A glutamate on one helix marks this site on the phosphocarrier protein HPr from Clostridiaceae, with hydrophobic residues beside it and polar strands nearby. The binder is a nanobody, numbered sequentially rather than by an antibody scheme. All structures and binding effects here are computed, and none has been tested experimentally.

Target: MVEWEYTIQDPEGLHARPASKLVMKAMKFSSDIRVSLYQNSADAKNILEVMALGAGRNDKILVRASGEDEEEALEAVKQVLAQENDLNP

Starting nanobody: EVQLVESGGGLVQAGESLRLSCAASGSDFSRQVYGWYRQPPGKQREGVAAIGRGGKAFYAESVKGRFAISKANAKNTVYLQMNSLRPEDTAVYYCKVNGKIPEYWGQGTQVTVSS

In silico complex, binder last:
Amino acid sequence: MVEWEYTIQDPEGLHARPASKLVMKAMKFSSDIRVSLYQNSADAKNILEVMALGAGRNDKILVRASGEDEEEALEAVKQVLAQENDLNP
Amino acid sequence: EVQLVESGGGLVQAGESLRLSCAASGSDFSRQVYGWYRQPPGKQREGVAAIGRGGKAFYAESVKGRFAISKANAKNTVYLQMNSLRPEDTAVYYCKVNGKIPEYWGQGTQVTVSS
Repeated sequence: MVEWEYTIQDPEGLHARPASKLVMKAMKFSSDIRVSLYQNSADAKNILEVMALGAGRNDKILVRASGEDEEEALEAVKQVLAQENDLNP
Repeated sequence: EVQLVESGGGLVQAGESLRLSCAASGSDFSRQVYGWYRQPPGKQREGVAAIGRGGKAFYAESVKGRFAISKANAKNTVYLQMNSLRPEDTAVYYCKVNGKIPEYWGQGTQVTVSS
């Protein structure tokens, strides 16, 4: 199990575009990947849960990956989130 | 500790409407994220709708425009209004508090839509 804390930089937070990119990337891995904010968490492979999490700018989220490919999964998630919503047009 | 009780399911004909209710107890209702899920016969459970602590709603593409999720904070109740029902909406519908540890699910309510 590996973890990573990240403070959301996007002024609009974890909105539909970055949320979709996160979900699509997370689905490529077999690990269980969860994104937590306060006492709520979301399955990173479930777009409805990620969107409903309501992570906004300056919110600190915890990303946790657990499974056979957990290190690769976490690194992939870091790349998606730390790119500041640079979703290839 | 959270208890979730679903109700409002039943047998209806295609094109009709149903409203499901999810009564929540023992929780900080207004700050929690809720979702409706369904399990069609012989299939895996799938997400239908979710509502965030700020009241913003999100929907699966297959139900967008037909279903509406809402919260009544004064009643500690989450609703799922289901309009223009289709036979493929037949499933056991579950309410869930998303992100609570341990995760809490309701017992489910059967919705059957005949053609």

Each mutant is compared with the template, the best design up to that point.

Q: Is V33E/A50Y predicted to strengthen the binder's hold on the target?

A: No, predicted binding gets weaker. In the template, Val33 (CDR1) rests against the target's Asn40 and Ala52, and Ala50 (CDR2) against its Leu48. The mutant has no reliable docking position. A charge and a bulky ring may fit poorly in these close quarters.

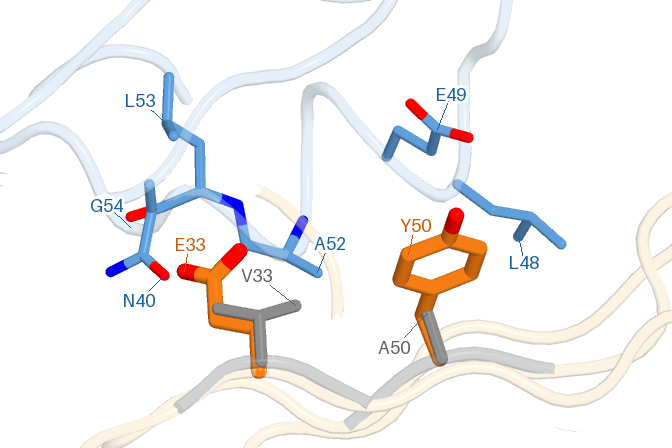
V33E/A50Y overlaid on the template's pose near target Asn40, Leu48 and Ala52, with old side chains gray, new ones orange and target residues blue. Dashes in these pictures mark polar contacts in a single prediction; the text counts only contacts that most of the models share.

Q: Evaluate R31I/G99L: better binder, worse binder, or equivalent?

A: Better, by prediction. In CDR3, Gly99 only grazes the target, whereas Leu99 makes a backbone hydrogen bond to target Ser41, and binder Lys100 now meets target Ser36. In CDR1, Arg31's faint contact with target Asn40 disappears with isoleucine. Replacing a flexible glycine may steady CDR3. This mutant becomes the template.

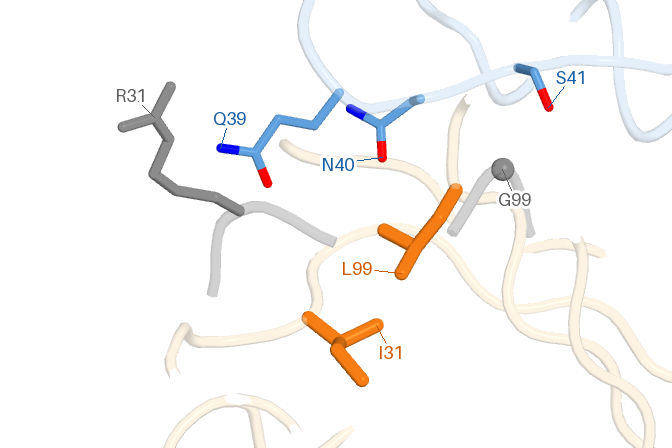
G99L and R31I beside target Gln39, Asn40 and Ser41.

Q: Does F58L/K96S/L99P leave predicted binding unchanged?

A: No, it drops sharply, and no dependable complex emerges. Phe58 (CDR2) covers target Met51 and Ala52 in the template, while Lys96 (CDR3) forms a salt bridge with Glu49, the helix glutamate. Serine cannot supply that charge, leucine offers less surface, and proline restricts the backbone near Ser41. Any of these could contribute.

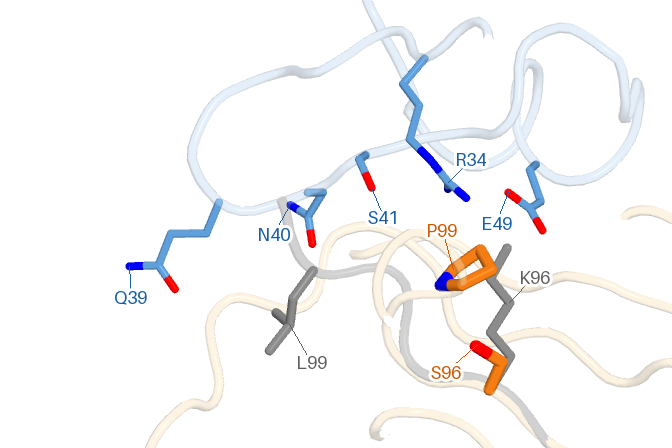
L99P and K96S overlaid on the template's pose near target Arg34, Ser41 and Glu49.

Q: Does G52K/L99D reduce the binder's predicted affinity?

A: Yes, it seems to fall steeply, with no convincing bound arrangement. Gly52 (CDR2) lies just within reach of target Ala52, where lysine may lack room. Aspartate brings a charge to the position that hydrogen-bonds to target Ser41.

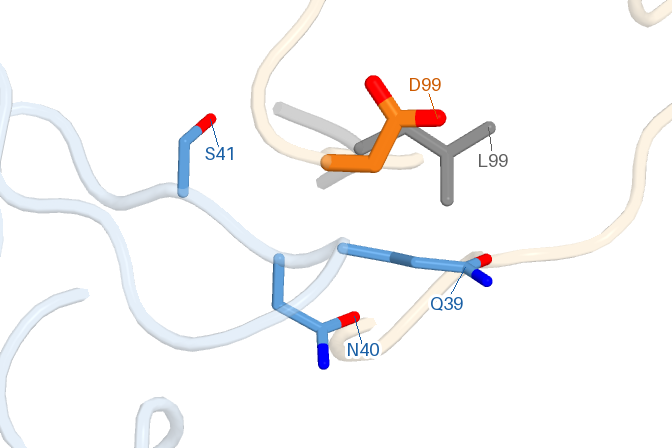
L99D overlaid on the template's pose beside target Gln39, Asn40 and Ser41.

Q: Is L99N/E103Y likely to strengthen binding?

A: No, it probably weakens it greatly. The model cannot place this mutant with confidence. Tyrosine lacks the charge through which Glu103 (CDR3) pairs with target Arg34. Asparagine could in principle keep Leu99's backbone bond, so any harm there is less easily explained.

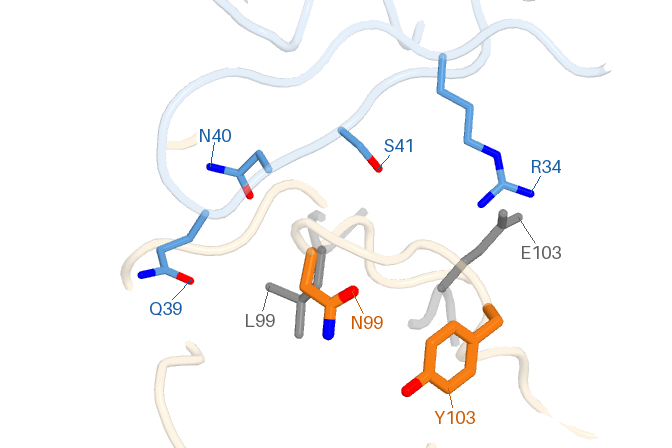
L99N and E103Y with target Arg34, Gln39, Asn40 and Ser41.

Q: Does I101E/E103T strengthen the modeled hold on the target?

A: No, it stays roughly where it was. Ile101 (CDR3) only brushes target Arg64, whereas Glu101 forms a salt bridge with it. Thr103, however, gives up the bridge to Arg34, so the two may cancel. Binder Asn98 also trades contact with Glu49 for a backbone hydrogen bond to Asn40. The template stays.

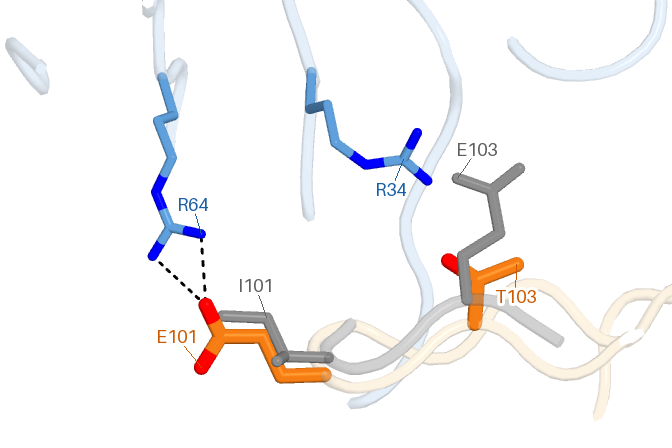
E103T and I101E near target Arg34 and Arg64.

Q: Evaluate Q32R/E103D: better, worse, or equivalent?

A: A better binder in the model. Gln32 (CDR1) has no lasting contact, while Arg32 lightly reaches target Gln39 and Asn40. Asp103 keeps the Arg34 salt bridge with a shorter, less flexible side chain. These small differences do not clearly explain the gain. Both substitutions enter the template.

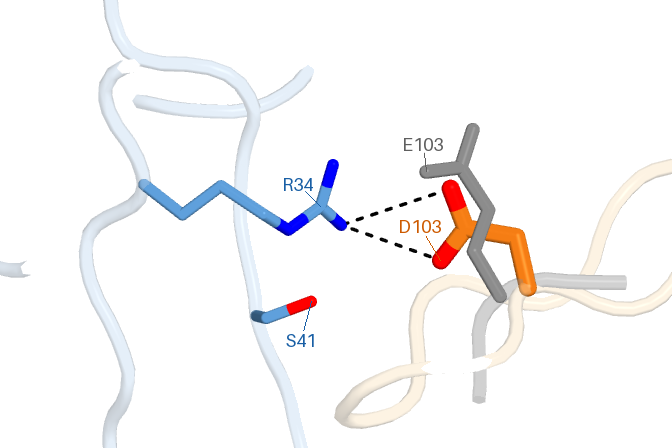
E103D beside target Arg34 and Ser41.

Q: Does F58V/K100H leave computed binding unchanged?

A: No, it goes down. Val58 still touches target Met51 and Ala52 and adds Leu48. Lys100 lies against target Ser36 and bonds to Gln39 through the backbone, but His100 moves to Arg34 and the stretch from Ser41 to Asp43. Despite new contacts elsewhere, binder Lys96 loses its salt bridge to Glu49, and Tyr37 and Asn98 stop pressing against that glutamate, a plausible cause of the decline.

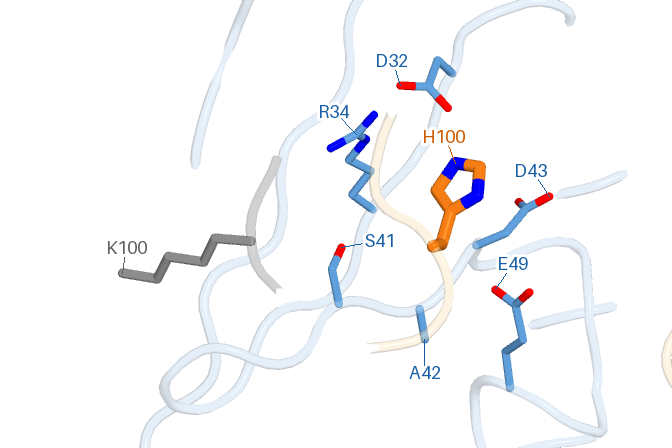
K100H near target Arg34, Ser41 and Asp43, with the template overlaid on the mutant's pose.

Q: Does F58W/N98L/D103Y reduce predicted affinity?

A: Yes, it seems to decrease greatly, leaving no trustworthy pose. Tryptophan may crowd target Met51 and Ala52. Leucine replaces the polar Asn98 (CDR3), which lies against Glu49 and bonds to Ser41's backbone. Tyr103 again removes the charge facing Arg34.

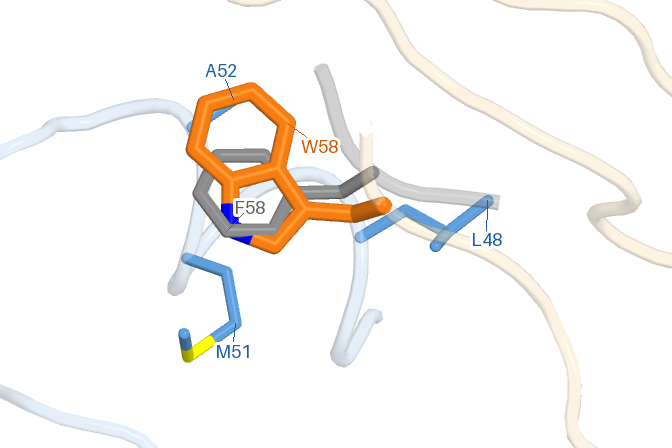
F58W with target Leu48, Met51 and Ala52.

Q: Is D28Q/R53N/I101L likely to strengthen binding?

A: No, it is probably neutral. Gln28 (CDR1) skims target Gln39, as the aspartate does. Asn53 (CDR2) exchanges Arg53's contact with target Tyr38 for a faint one with Ala52, and Leu101 leans on Arg34 instead of grazing Arg64. These positions seem tolerant, and the template stays.

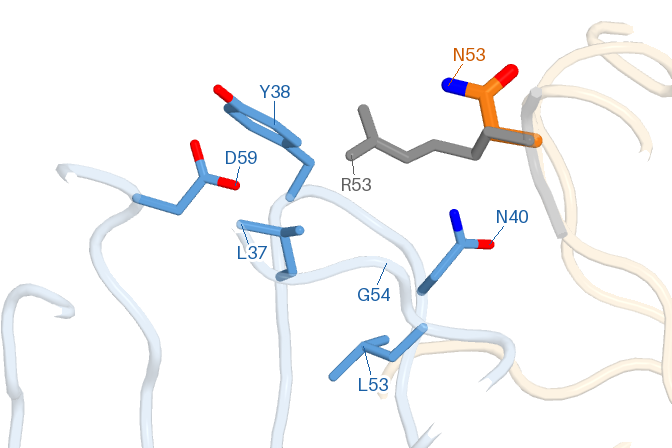
R53N near target Tyr38, Asn40 and Leu53.

Q: Does V33E/D103E strengthen the predicted hold?

A: No, it gets weaker, and the nanobody docks differently. Glu33 leaves target Asn40 and Ala52 for His15, Ala16 and Met51. Glu103 hydrogen-bonds to Asn40 instead of pairing with Arg34. Since earlier templates accommodate Glu103, the charge at position 33 is the likelier cause.

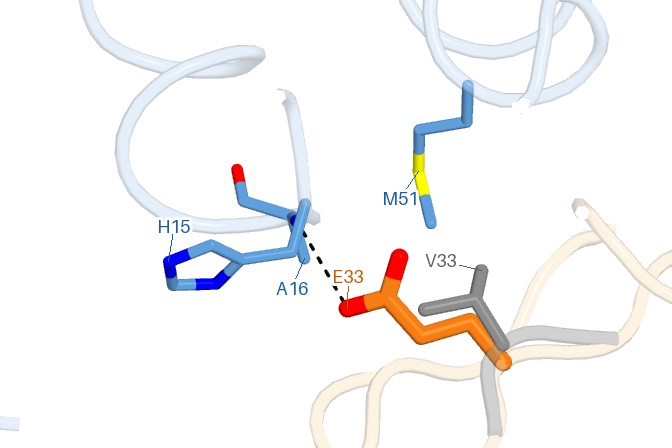
V33E near target His15, Ala16 and Met51, with the template overlaid on the mutant's pose.

Q: Evaluate G52S/I101E: better, worse, or equivalent?

A: Better, as computed. Ser52 turns glycine's marginal contact with target Ala52 into a snug one. Glu101 again bridges to Arg64, this time with the Arg34 bridge intact, which suggests value in engaging both arginines. Binder Arg32 and Leu99 also gain contacts with Gln39. This is the new template.

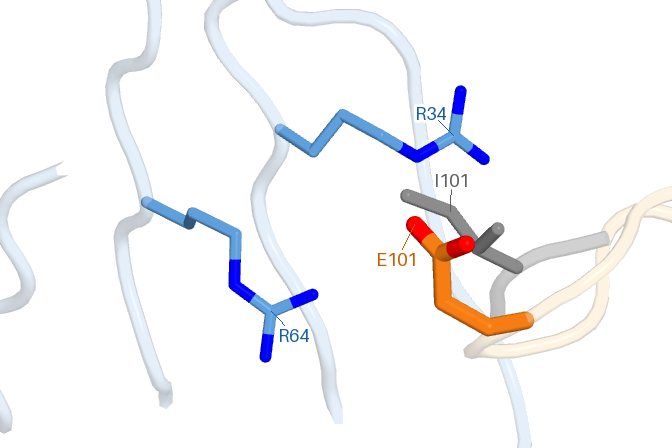
I101E beside target Arg34 and Arg64.

Q: Does N98G/K100G leave predicted binding unchanged?

A: No, it falls a long way. Gly98 keeps the backbone bond to target Ser41 but has no side chain to meet Glu49. Gly100 loses Ser36 and Gln39, and Leu99's bond to Ser41 disappears. Two glycines so close together may also leave CDR3 too flexible.

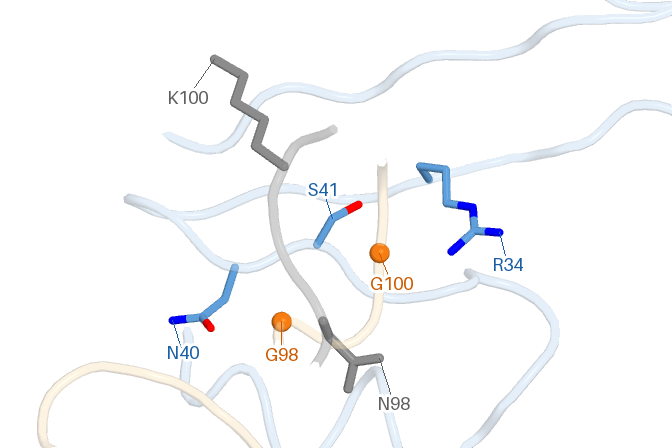
K100G and N98G near target Arg34, Asn40 and Ser41, with the template overlaid on the mutant's pose.

Q: Does V33F/E101Y reduce modeled affinity?

A: No, it seems steady. Phe33 spreads beyond target Asn40 and Ala52 to Ser41, Ala42, Glu49 and Leu53, though valine's backbone bond to Asn40 is lost. Tyr101 forfeits the Arg64 salt bridge, and hydrogen bonds rearrange around binder Asn98 and Leu99. Broader hydrophobic contact may offset the losses. The template stays.

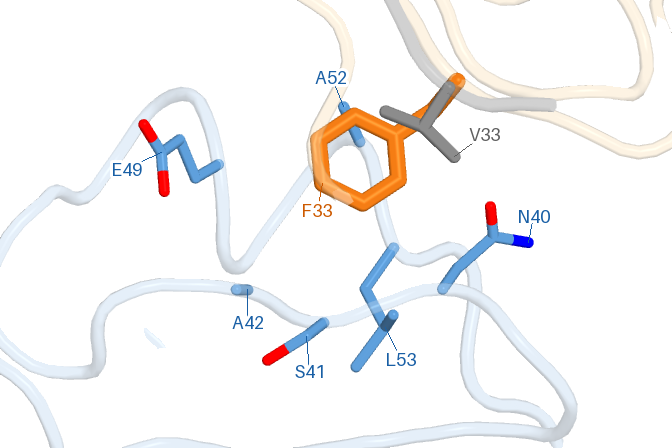
V33F among target Asn40, Glu49, Ala52 and Leu53.

Q: Is I31R/R53P/K100G likely to strengthen binding?

A: Yes, likely. The restored Arg31 keeps the backbone bond to target Asn40 that Ile31 has by now acquired, while binder Arg32 takes over its contact against Gln39. Pro53 leaves Tyr38 and only skims the target. Gly100 again sheds Ser36 and Gln39, and Leu99 loses its Ser41 bond. The contacts do not explain the gain, though proline may stiffen CDR2. Gly100 is tolerated here, which points to N98G, or the glycine pair, in the earlier decline. All three substitutions are carried forward.

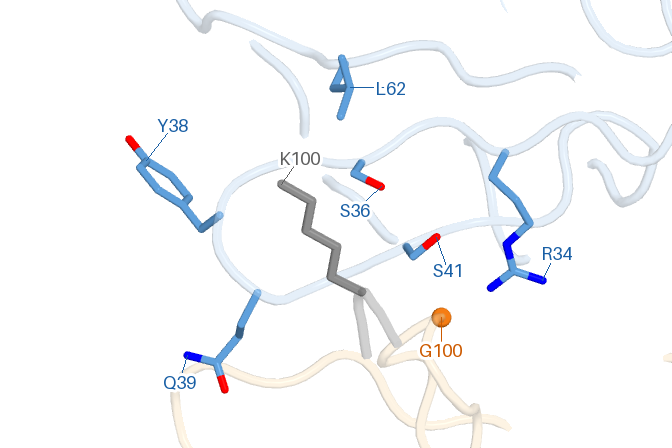
K100G near target Arg34, Ser36, Gln39 and Ser41.

Q: Does V33P/L99I strengthen the predicted hold?

A: No, it gets weaker. Pro33 still touches target Asn40 and Ala52 but loses the backbone bond to Asn40, perhaps because proline has no amide hydrogen. Ile99 only grazes Gln39, and binder Arg32 no longer lies against it. Asn98 gains a hydrogen bond to Glu49, but Asp103 comes close to that like charge.

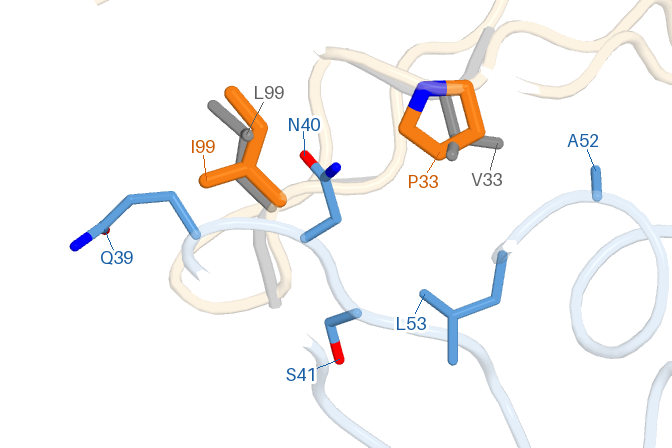
V33P and L99I near target Gln39, Asn40 and Ala52.

The best design overall carries Q32R/G52S/R53P/G99L/K100G/I101E/E103D. It has a confidently modeled interface and is predicted to bind far better than the starting nanobody.

Final nanobody: EVQLVESGGGLVQAGESLRLSCAASGSDFSRRVYGWYRQPPGKQREGVAAISPGGKAFYAESVKGRFAISKANAKNTVYLQMNSLRPEDTAVYYCKVNLGEPDYWGQGTQVTVSS

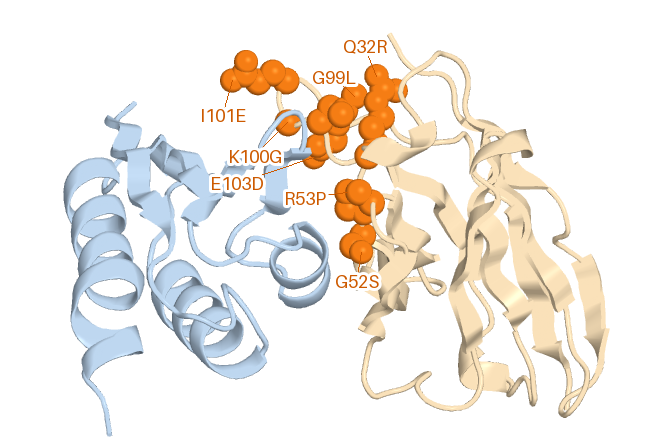
The final complex, with the target pale blue, the binder pale orange and side chains that differ from the start as orange spheres.

The predictions favor a binder that surrounds target Glu49 with a positive charge at Lys96, a hydrogen bond from framework Tyr37 and the side chain of Asn98. They favor acidic residues at binder positions 101 and 103, facing target Arg64 and Arg34. The hydrophobic patch of Leu48, Met51 and Ala52 suits small residues at binder positions 50 and 52, Phe58, and valine or possibly phenylalanine at 33. Along target Gln39 to Ser41, the models favor hydrogen bonds from binder Asp28 and Arg32 and backbone bonds from positions 31, 33 and 98, with leucine at 99.

Because every mutant combines substitutions, the warnings are inferences. The predictions argue against glutamate or proline at 33, bulk at 50 or 52, tyrosine at 103, replacing Phe58, Asn98 or Leu99, and any change that pulls the binder away from Glu49.